Designing a binder for a mixed acidic and greasy site on a CENP-V/GFA domain protein

How do you hold on to a surface that is acidic in one place and greasy in the next? That is the problem posed by this site on the CENP-V/GFA domain-containing protein from Rhodobacterales. Several glutamates and an aspartate ask for positive charge, but one arginine among them does not. Close by lie aromatic and aliphatic side chains that water covers poorly, and a few small polar groups that can hydrogen-bond. The binder is a 64-residue minibinder that meets this surface with two helices joined by a loop. Everything said here about structure or outcome comes from computed models judged at the interface, not from measurements.

The target's sequence: MSHTGHCLCGAIGFAFDGPVTWVLHCHCESCRRATASPMTTFVSVPDAQLAWSGATPAAFASSPGVTRGFCPTCGSPLFYRNDSLPGETHLYVALLDDPGAFTPEGHDFLEERIVWMQPLPDTRTPHA
The starting binder's sequence: NRKFKYSLRFVRRQLRRYRRAYRRYAEMARQGKGDPKFVAGKISHARIQLKYYREELEKYRRAQ

Folding the sequences together gives this model.
């Protein structure tokens, strides 16, 4: 089943079939600044399965080897790429047409969490 | 309009993040845990970011 998503204005879309590499919540300060949000959730997709449609994402080199993509029309953050992790693109789960299709495996950089932010449960662990 | 690209607090937090990441993934590599390509990528990334943010911190030290 193909997974699809788009930026707020719809000018840029993406699709991939899976399987994905991982799904994680991220609390790091860089991600918070990139999204203006207290945390975000990534799905890591191998580049070979990722297809872009519509307009071309704009790119920002936020630190050495890191590229952050966004929609130049509406500003939606779209992706994160890291040259040290070649062959994969991190997409924001919140942009998926069905974000519930993926269950996050846990939290990354939890120690950078804003003090008032309570962590979401780790969904890999069954709840009673 | 700031004299420096980043705040001192931000630079210090980035250094703390990548020191922790480096220690974590270096230990995983020693234990043979995780996907070796992924772990090596994380170590490389941490080293690159540490070099970058150490240079940013040095700008503050030179301004004192």
């Amino acid at each position: 089943m193909s997974h699809t998503g788009h930026c707020l204005c719809g000018a840029i879309g993406f699709a991939f079939d899976g399987p994905v590499t991982w799904v994680l919540h991220c609390h790091c300060e860089s991600c918070r600044r990139a999204t203006a949000s207290p945390m975000t959730t990534f799905v890591s997709v191998p580049d070979a399965q990722l297809a872009w449609s519509g307009a071309t994402p704009a790119a920002f080199a936020s630190s050495p080897g890191v590229t952050r993509g966004f929609c130049p029309t509406c500003g939606s953050p779209l992706f994160y790429r890291n040259d040290s992790l070649p062959g994969e693109t991190h997409l924001y789960v919140a942009l998926l047409d069905d974000p519930g299709a993926f269950t996050p495996e846990g939290h990354d950089f939890l120690e950078e969490r804003i003090v008032w932010m309570q962590p979401l449960p780790d969904t890999r662990t069954p709840h009673a | 309009n700031r004299k420096f690209k980043y705040s001192l607090r931000f630079v210090r937090r980035q250094l703390r993040r990548y020191r922790r990441a480096y220690r974590r993934y270096a230990e995983m590599a020693r234990q043979g845990k995780g996907d070796p390509k992924f772990v090596a990528g994380k170590i490389s990334h941490a080293r690159i970011q540490l070099k970058y943010y150490r240079e940013e911190l040095e700008k503050y030290r030179r301004a004192q």

In the starting model, helix 1 of the binder carries most of the charge. Its R13 pairs with the target's E29, R17 with E112, R20 with E111 and R24 with D108. On helix 2, F38 lies against L85, H45 hydrogen-bonds to N82, and Q49 hydrogen-bonds to S63 and to the backbone of P64. This is the first "best design so far", and each candidate is an edit or a set of edits made to whichever design holds that title.

Take K51R and E55R, both on helix 2. Rate this pair as positive, negative or null for affinity. Null, most likely. Neither original residue has a steady contact with the target, and neither arginine finds one. Charge that reaches nothing probably adds little. The best design so far stays as it is.

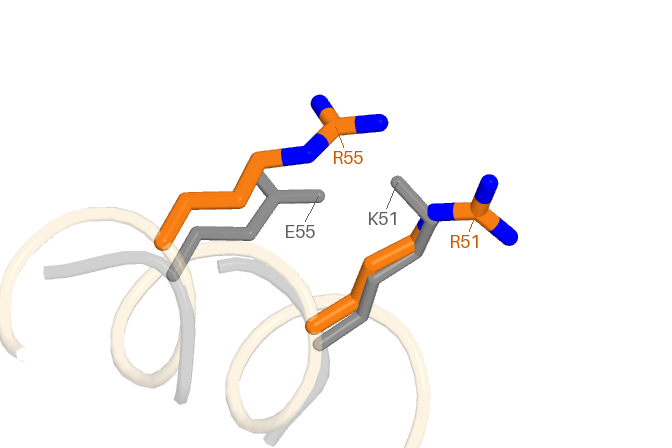
Close-up of K51R and E55R, with the old side chains in gray and the new ones in orange; no target residue is close enough to be drawn. These views use one predicted model apiece and draw its polar contacts as dashes; the discussion ignores those that don't recur across predictions.

Now R17K with R20Q, on helix 1. How is the favourability of binding affected? It is essentially unaffected, by prediction. R17 begins with a salt bridge to E112, a hydrogen bond to S30 and packing on C28, F109 and E112; K17 keeps only the packing. R20 has a salt bridge to E111, and Q20 just grazes it. The contacts lost don't show up in the ranking, and the contacts alone don't say why. The starting design remains the one to beat.

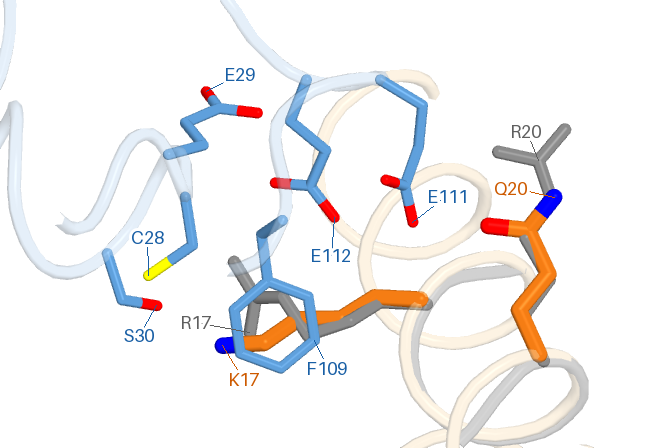
Close-up of R17K and R20Q, with the target's C28, E29, S30, F109, E111 and E112.

Next, H45F and Q49G on helix 2. Does this pair make a better binder? No, a far worse one is predicted. H45 gives up its hydrogen bond to N82, and Q49 gives up those to S63 and the P64 backbone. The model finds no reliable placement for the variant, so new contacts can't be read. Glycine has no side chain to replace the glutamine's hydrogen bonds, which may contribute, but the two edits are not separated. Neither is kept.

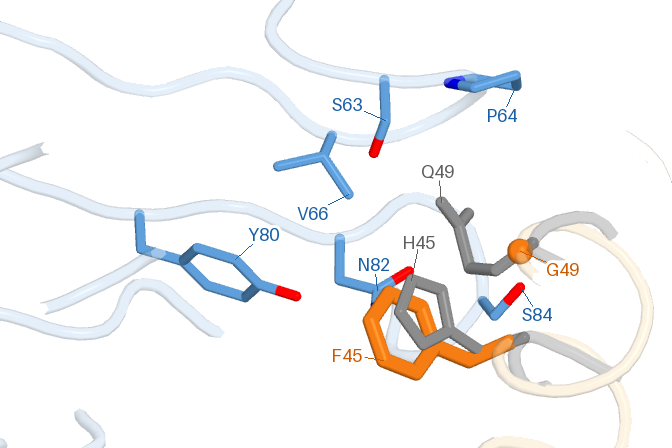
Close-up of H45F and Q49G, laid onto the earlier design's pose, with the target's S63, P64, V66, Y80, N82 and S84.

What of F10W, R17E and G41Y together? Rate the set for affinity. Negative, most likely, and by a wide margin. F10 packs on E29 and R33, R17 pairs with E112, and G41, on helix 2, only brushes S84 and L85. The new pose is too uncertain to interpret. R17E places a negative charge where the target is already acidic, so repulsion is a plausible part of the loss, though any of the three could be to blame. The best design so far is unchanged.

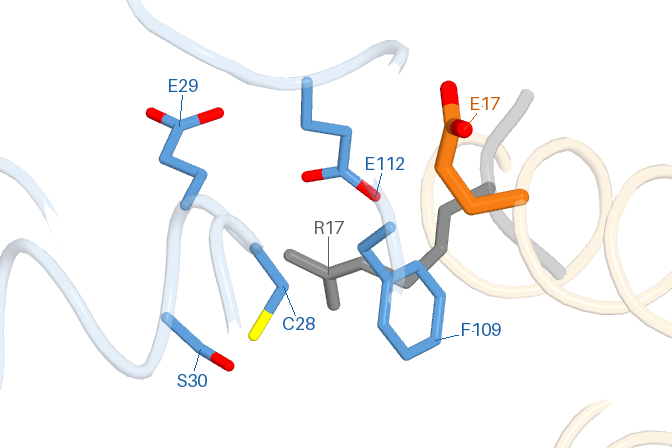
Close-up of R17E, with the target's C28, E29, S30, F109 and E112.

Consider R17Y, K42W and Y52I. How does the set affect the favourability of binding? It goes down sharply, according to the model. R17 loses its positive charge beside E112, K42 has only a slight touch on L85 to lose, and Y52 packs on S63 and P64. Again no trustworthy pose emerges. Tyrosine cannot replace arginine's charge, which may matter here, but the three edits stand or fall together. They are set aside.

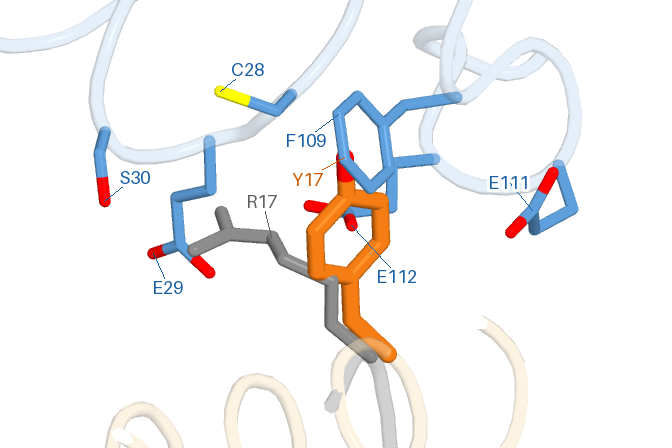
Close-up of R17Y, laid onto the earlier design's pose, with the target's C28, E29, S30, F109, E111 and E112.

Does G41A with K42Q, two neighbours on helix 2, make this a better binder? No, it's predicted to be no different. A41 now packs on S84, where glycine hardly reached, while Q42 loses the faint touch on L85. Both changes are small, and so, it seems, is their effect. The design to beat is still the starting one.

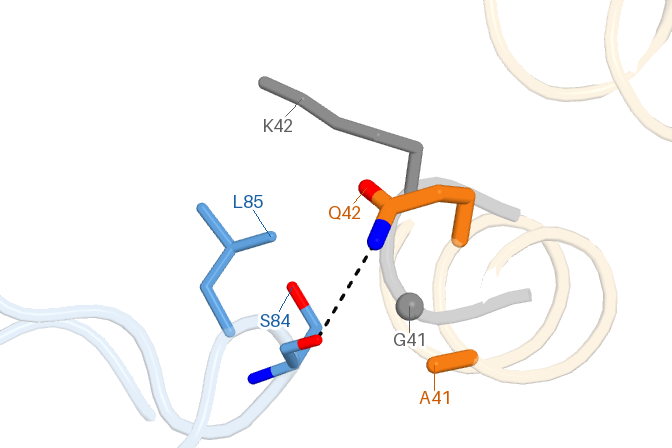
Close-up of G41A and K42Q, with the target's S84 and L85.

Now Q14K on helix 1, with K42E on helix 2. Rate them for affinity. Negative, most likely, and strongly so. Q14 hydrogen-bonds to S30, while K42 barely meets L85. The variant has no dependable pose. Both edits change the charge, one adding a positive and the other swapping positive for negative, but the old contacts are too few to explain so large a drop. Neither edit goes forward.

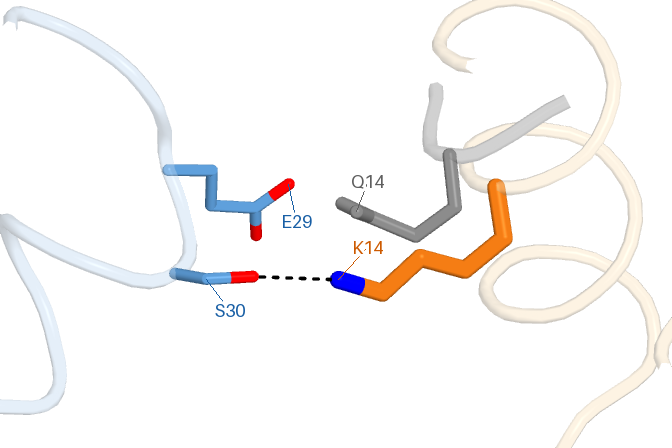
Close-up of Q14K, with the target's E29 and S30.

Try R13H, I48V and Q49R. How is the favourability of binding affected? It falls a long way, by prediction. R13 has a salt bridge to E29, despite sitting near the like-charged R33; I48 packs on P64; Q49 holds S63 and the P64 backbone. The modelled position is too unsure to show what replaces these. Histidine is a weaker partner for an acid than arginine, and arginine is bulkier than glutamine, but no single edit can be blamed. The best design so far holds.

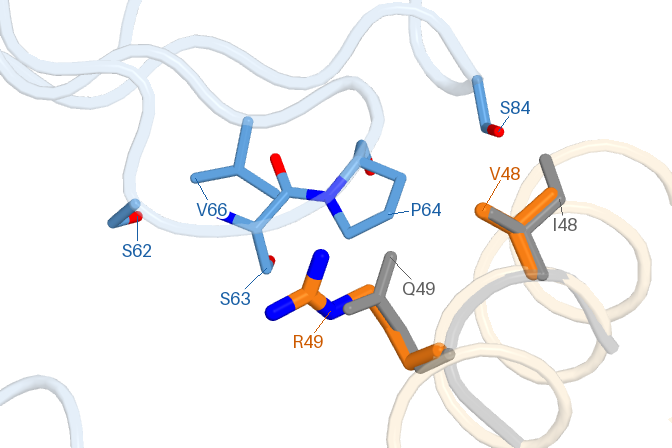
Close-up of I48V and Q49R, laid onto the earlier design's pose, with the target's S62, S63, P64, V66 and S84.

Here is one edit alone: G41I. Does it make a better binder? No, a far worse one, the model suggests. G41 sits close to S84 and L85 while hardly touching them. With isoleucine there, the pose is no longer reliable. Since nothing else changes, the loss belongs to this edit, and the likeliest reason is size: there may be no room for a bulky side chain. Glycine stays.

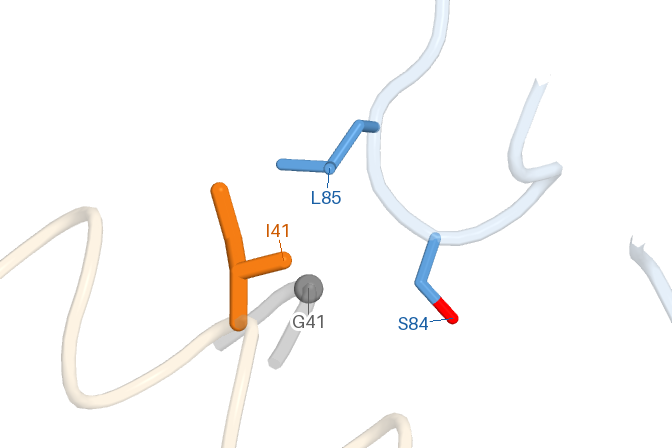
Close-up of G41I, with the target's S84 and L85.

What about F38R, H45Q and Q49N, all on helix 2? Rate the set. Negative, most likely, and heavily. F38 packs on L85, H45 bonds to and packs on N82, and Q49 bonds to S63 and the P64 backbone. No firm pose replaces them. F38R puts a charge against a greasy leucine, and asparagine is shorter than glutamine; either could hurt, but the model doesn't separate them. The set is dropped.

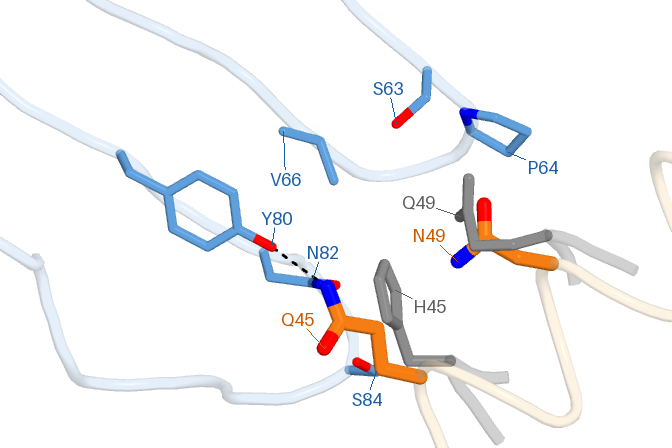
Close-up of H45Q and Q49N, with the target's S63, P64, V66, Y80, N82 and S84.

Suppose G41Y comes with K42F. How is the favourability of binding affected? It goes down, by prediction, plainly but less steeply than with G41I. Both original residues only skim the target, at S84 and L85. The new pose can't be trusted in detail. Bulk at position 41 is again a fair suspect, although K42F may share the blame. The best design so far is still the starting one.

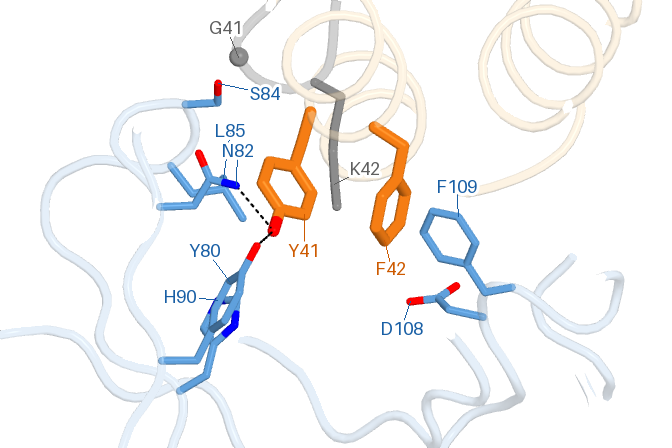
Close-up of G41Y and K42F, with the target's Y80, N82, S84, L85, H90, D108 and F109.

Now R20Y alone, on helix 1. Does it make a better binder? Yes, it is predicted to. Y20 loses the salt bridge to E111 but still packs on it, and R24 now makes a salt bridge to E111. A21 gains packing on F109, and Y25 a hydrogen bond to D108. F10 lets go of E29 and R33, and R17 of C28. Perhaps the ring keeps the contact while a neighbour supplies the charge. R20Y is carried forward, and this is the new best design so far.

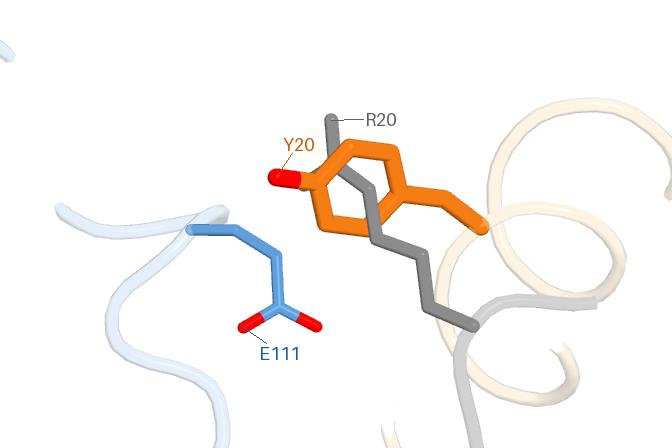
Close-up of R20Y, with the target's E111.

Building on that, take A21W and Y25N. Rate them for affinity. Negative, most likely, and by a lot. W21 still packs on F109, but N25 loses the hydrogen bond to D108, and the whole pose shifts. R9 gains a salt bridge to E29 and F10 returns to E29 and R33, while Y20 and R24 lose E111 and F38 loses W22. Tryptophan's bulk may force the shift, though Y25N could contribute. The design with R20Y stays in place.

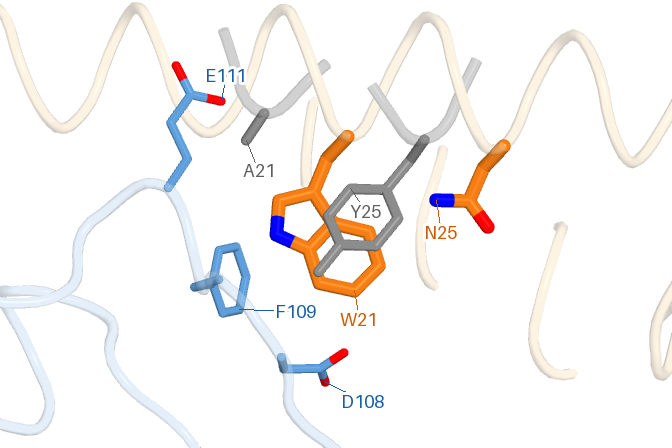
Close-up of A21W and Y25N, with the target's D108, F109 and E111.

Consider H45F with Q49D. How is the favourability of binding affected? It drops steeply, in the model's estimate. H45 has its hydrogen bond to N82 at stake, and Q49 those to S63 and the P64 backbone. No settled pose shows what takes over. Aspartate is shorter than glutamine and charged, so it may not serve the same partners, but H45F changes at the same time. Both are left out.

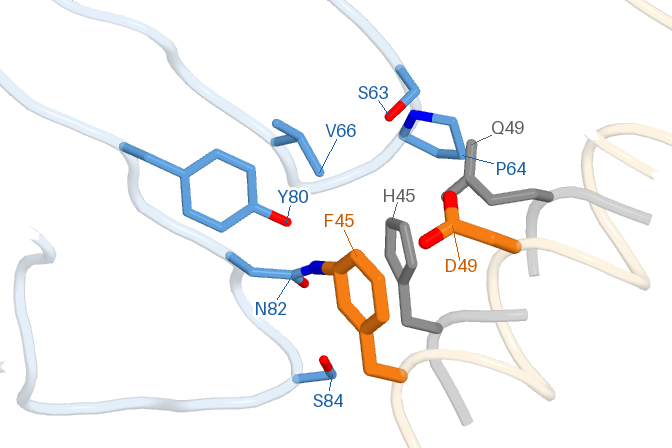
Close-up of H45F and Q49D, with the target's S63, P64, V66, Y80, N82 and S84.

What if H45F comes instead with D35R, in the loop between the helices? Does that make a better binder? Yes, by prediction. D35 has no steady contact; R35 makes a salt bridge to E105, packs on W22 and hydrogen-bonds to the backbone of T21. F45 trades the hydrogen bond to N82 for packing on V66 and N82, and F38 regains L85. Swapping an acid for a base beside E105 makes sense, but the gain belongs to the pair. Both edits are kept, giving a new best design so far.

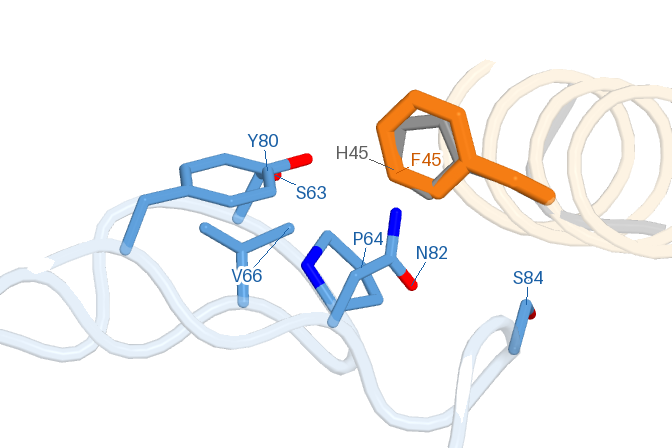
Close-up of H45F, with the target's S63, P64, V66, Y80, N82 and S84.

On that design, try Y20I, F38H and K42M. Rate the set for affinity. Positive, most likely. I20 still packs on E111. H38 gives up L85 but keeps W22, L24 and D108, and adds a hydrogen bond to D108. M42 exchanges a salt bridge with D108 for packing on F109, where Y18 and F45 now pack too, and Y25 adds a hydrogen bond to the F109 backbone. Better cover for a greasy ring is a likely reason, though no one edit earns the credit. All three are kept.

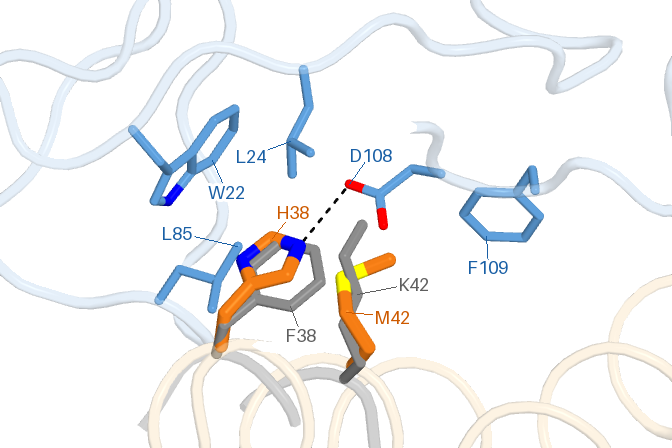
Close-up of F38H and K42M, with the target's W22, L24, L85, D108 and F109.

That design finishes as the best overall, and it is predicted to be far better than the start. It carries R20I (by way of tyrosine), D35R, F38H, K42M and H45F.

The final binder's sequence: NRKFKYSLRFVRRQLRRYRIAYRRYAEMARQGKGRPKHVAGMISFARIQLKYYREELEKYRRAQ

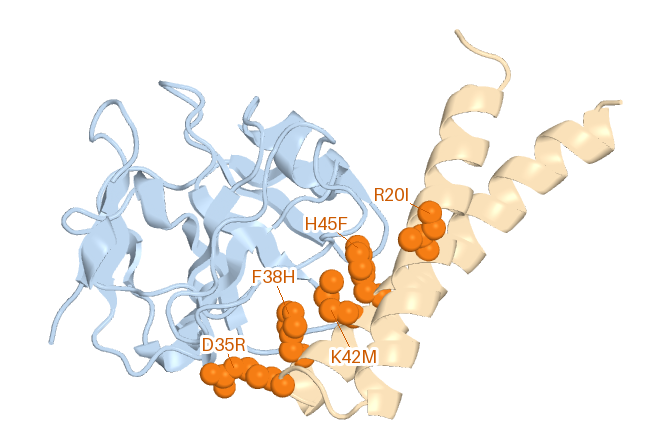
The whole final complex, with the target in pale blue, the binder in pale orange, and the side chains that differ from the start as orange spheres.

So what does this target want from a binder? The predictions favor arginine facing the acids: R13 for E29, R17 for E112, R24 for E111 and R35 for E105. Position 17 seems to tolerate lysine, while glutamate and tyrosine there appear only in sets that fail. Position 20 need not be charged; tyrosine alone helps, and isoleucine sits within a later gain.

Around F109, the predictions favor greasy or aromatic contact, from Y18, A21, M42 and F45. A21 is best left small, since tryptophan there coincides with a shifted pose and a large loss. Y25 is worth keeping for D108 and the F109 backbone. At 38, histidine can serve both W22 and D108, while arginine appears only in a failed set.

Two cautions remain. Keep position 41 small: alanine is tolerated, isoleucine alone is very costly, and tyrosine appears only in losing sets. And keep Q49, which holds S63 and the P64 backbone: glycine, arginine, asparagine and aspartate all appear in heavy losses, though never alone, so that lesson is strongly suggested rather than proven.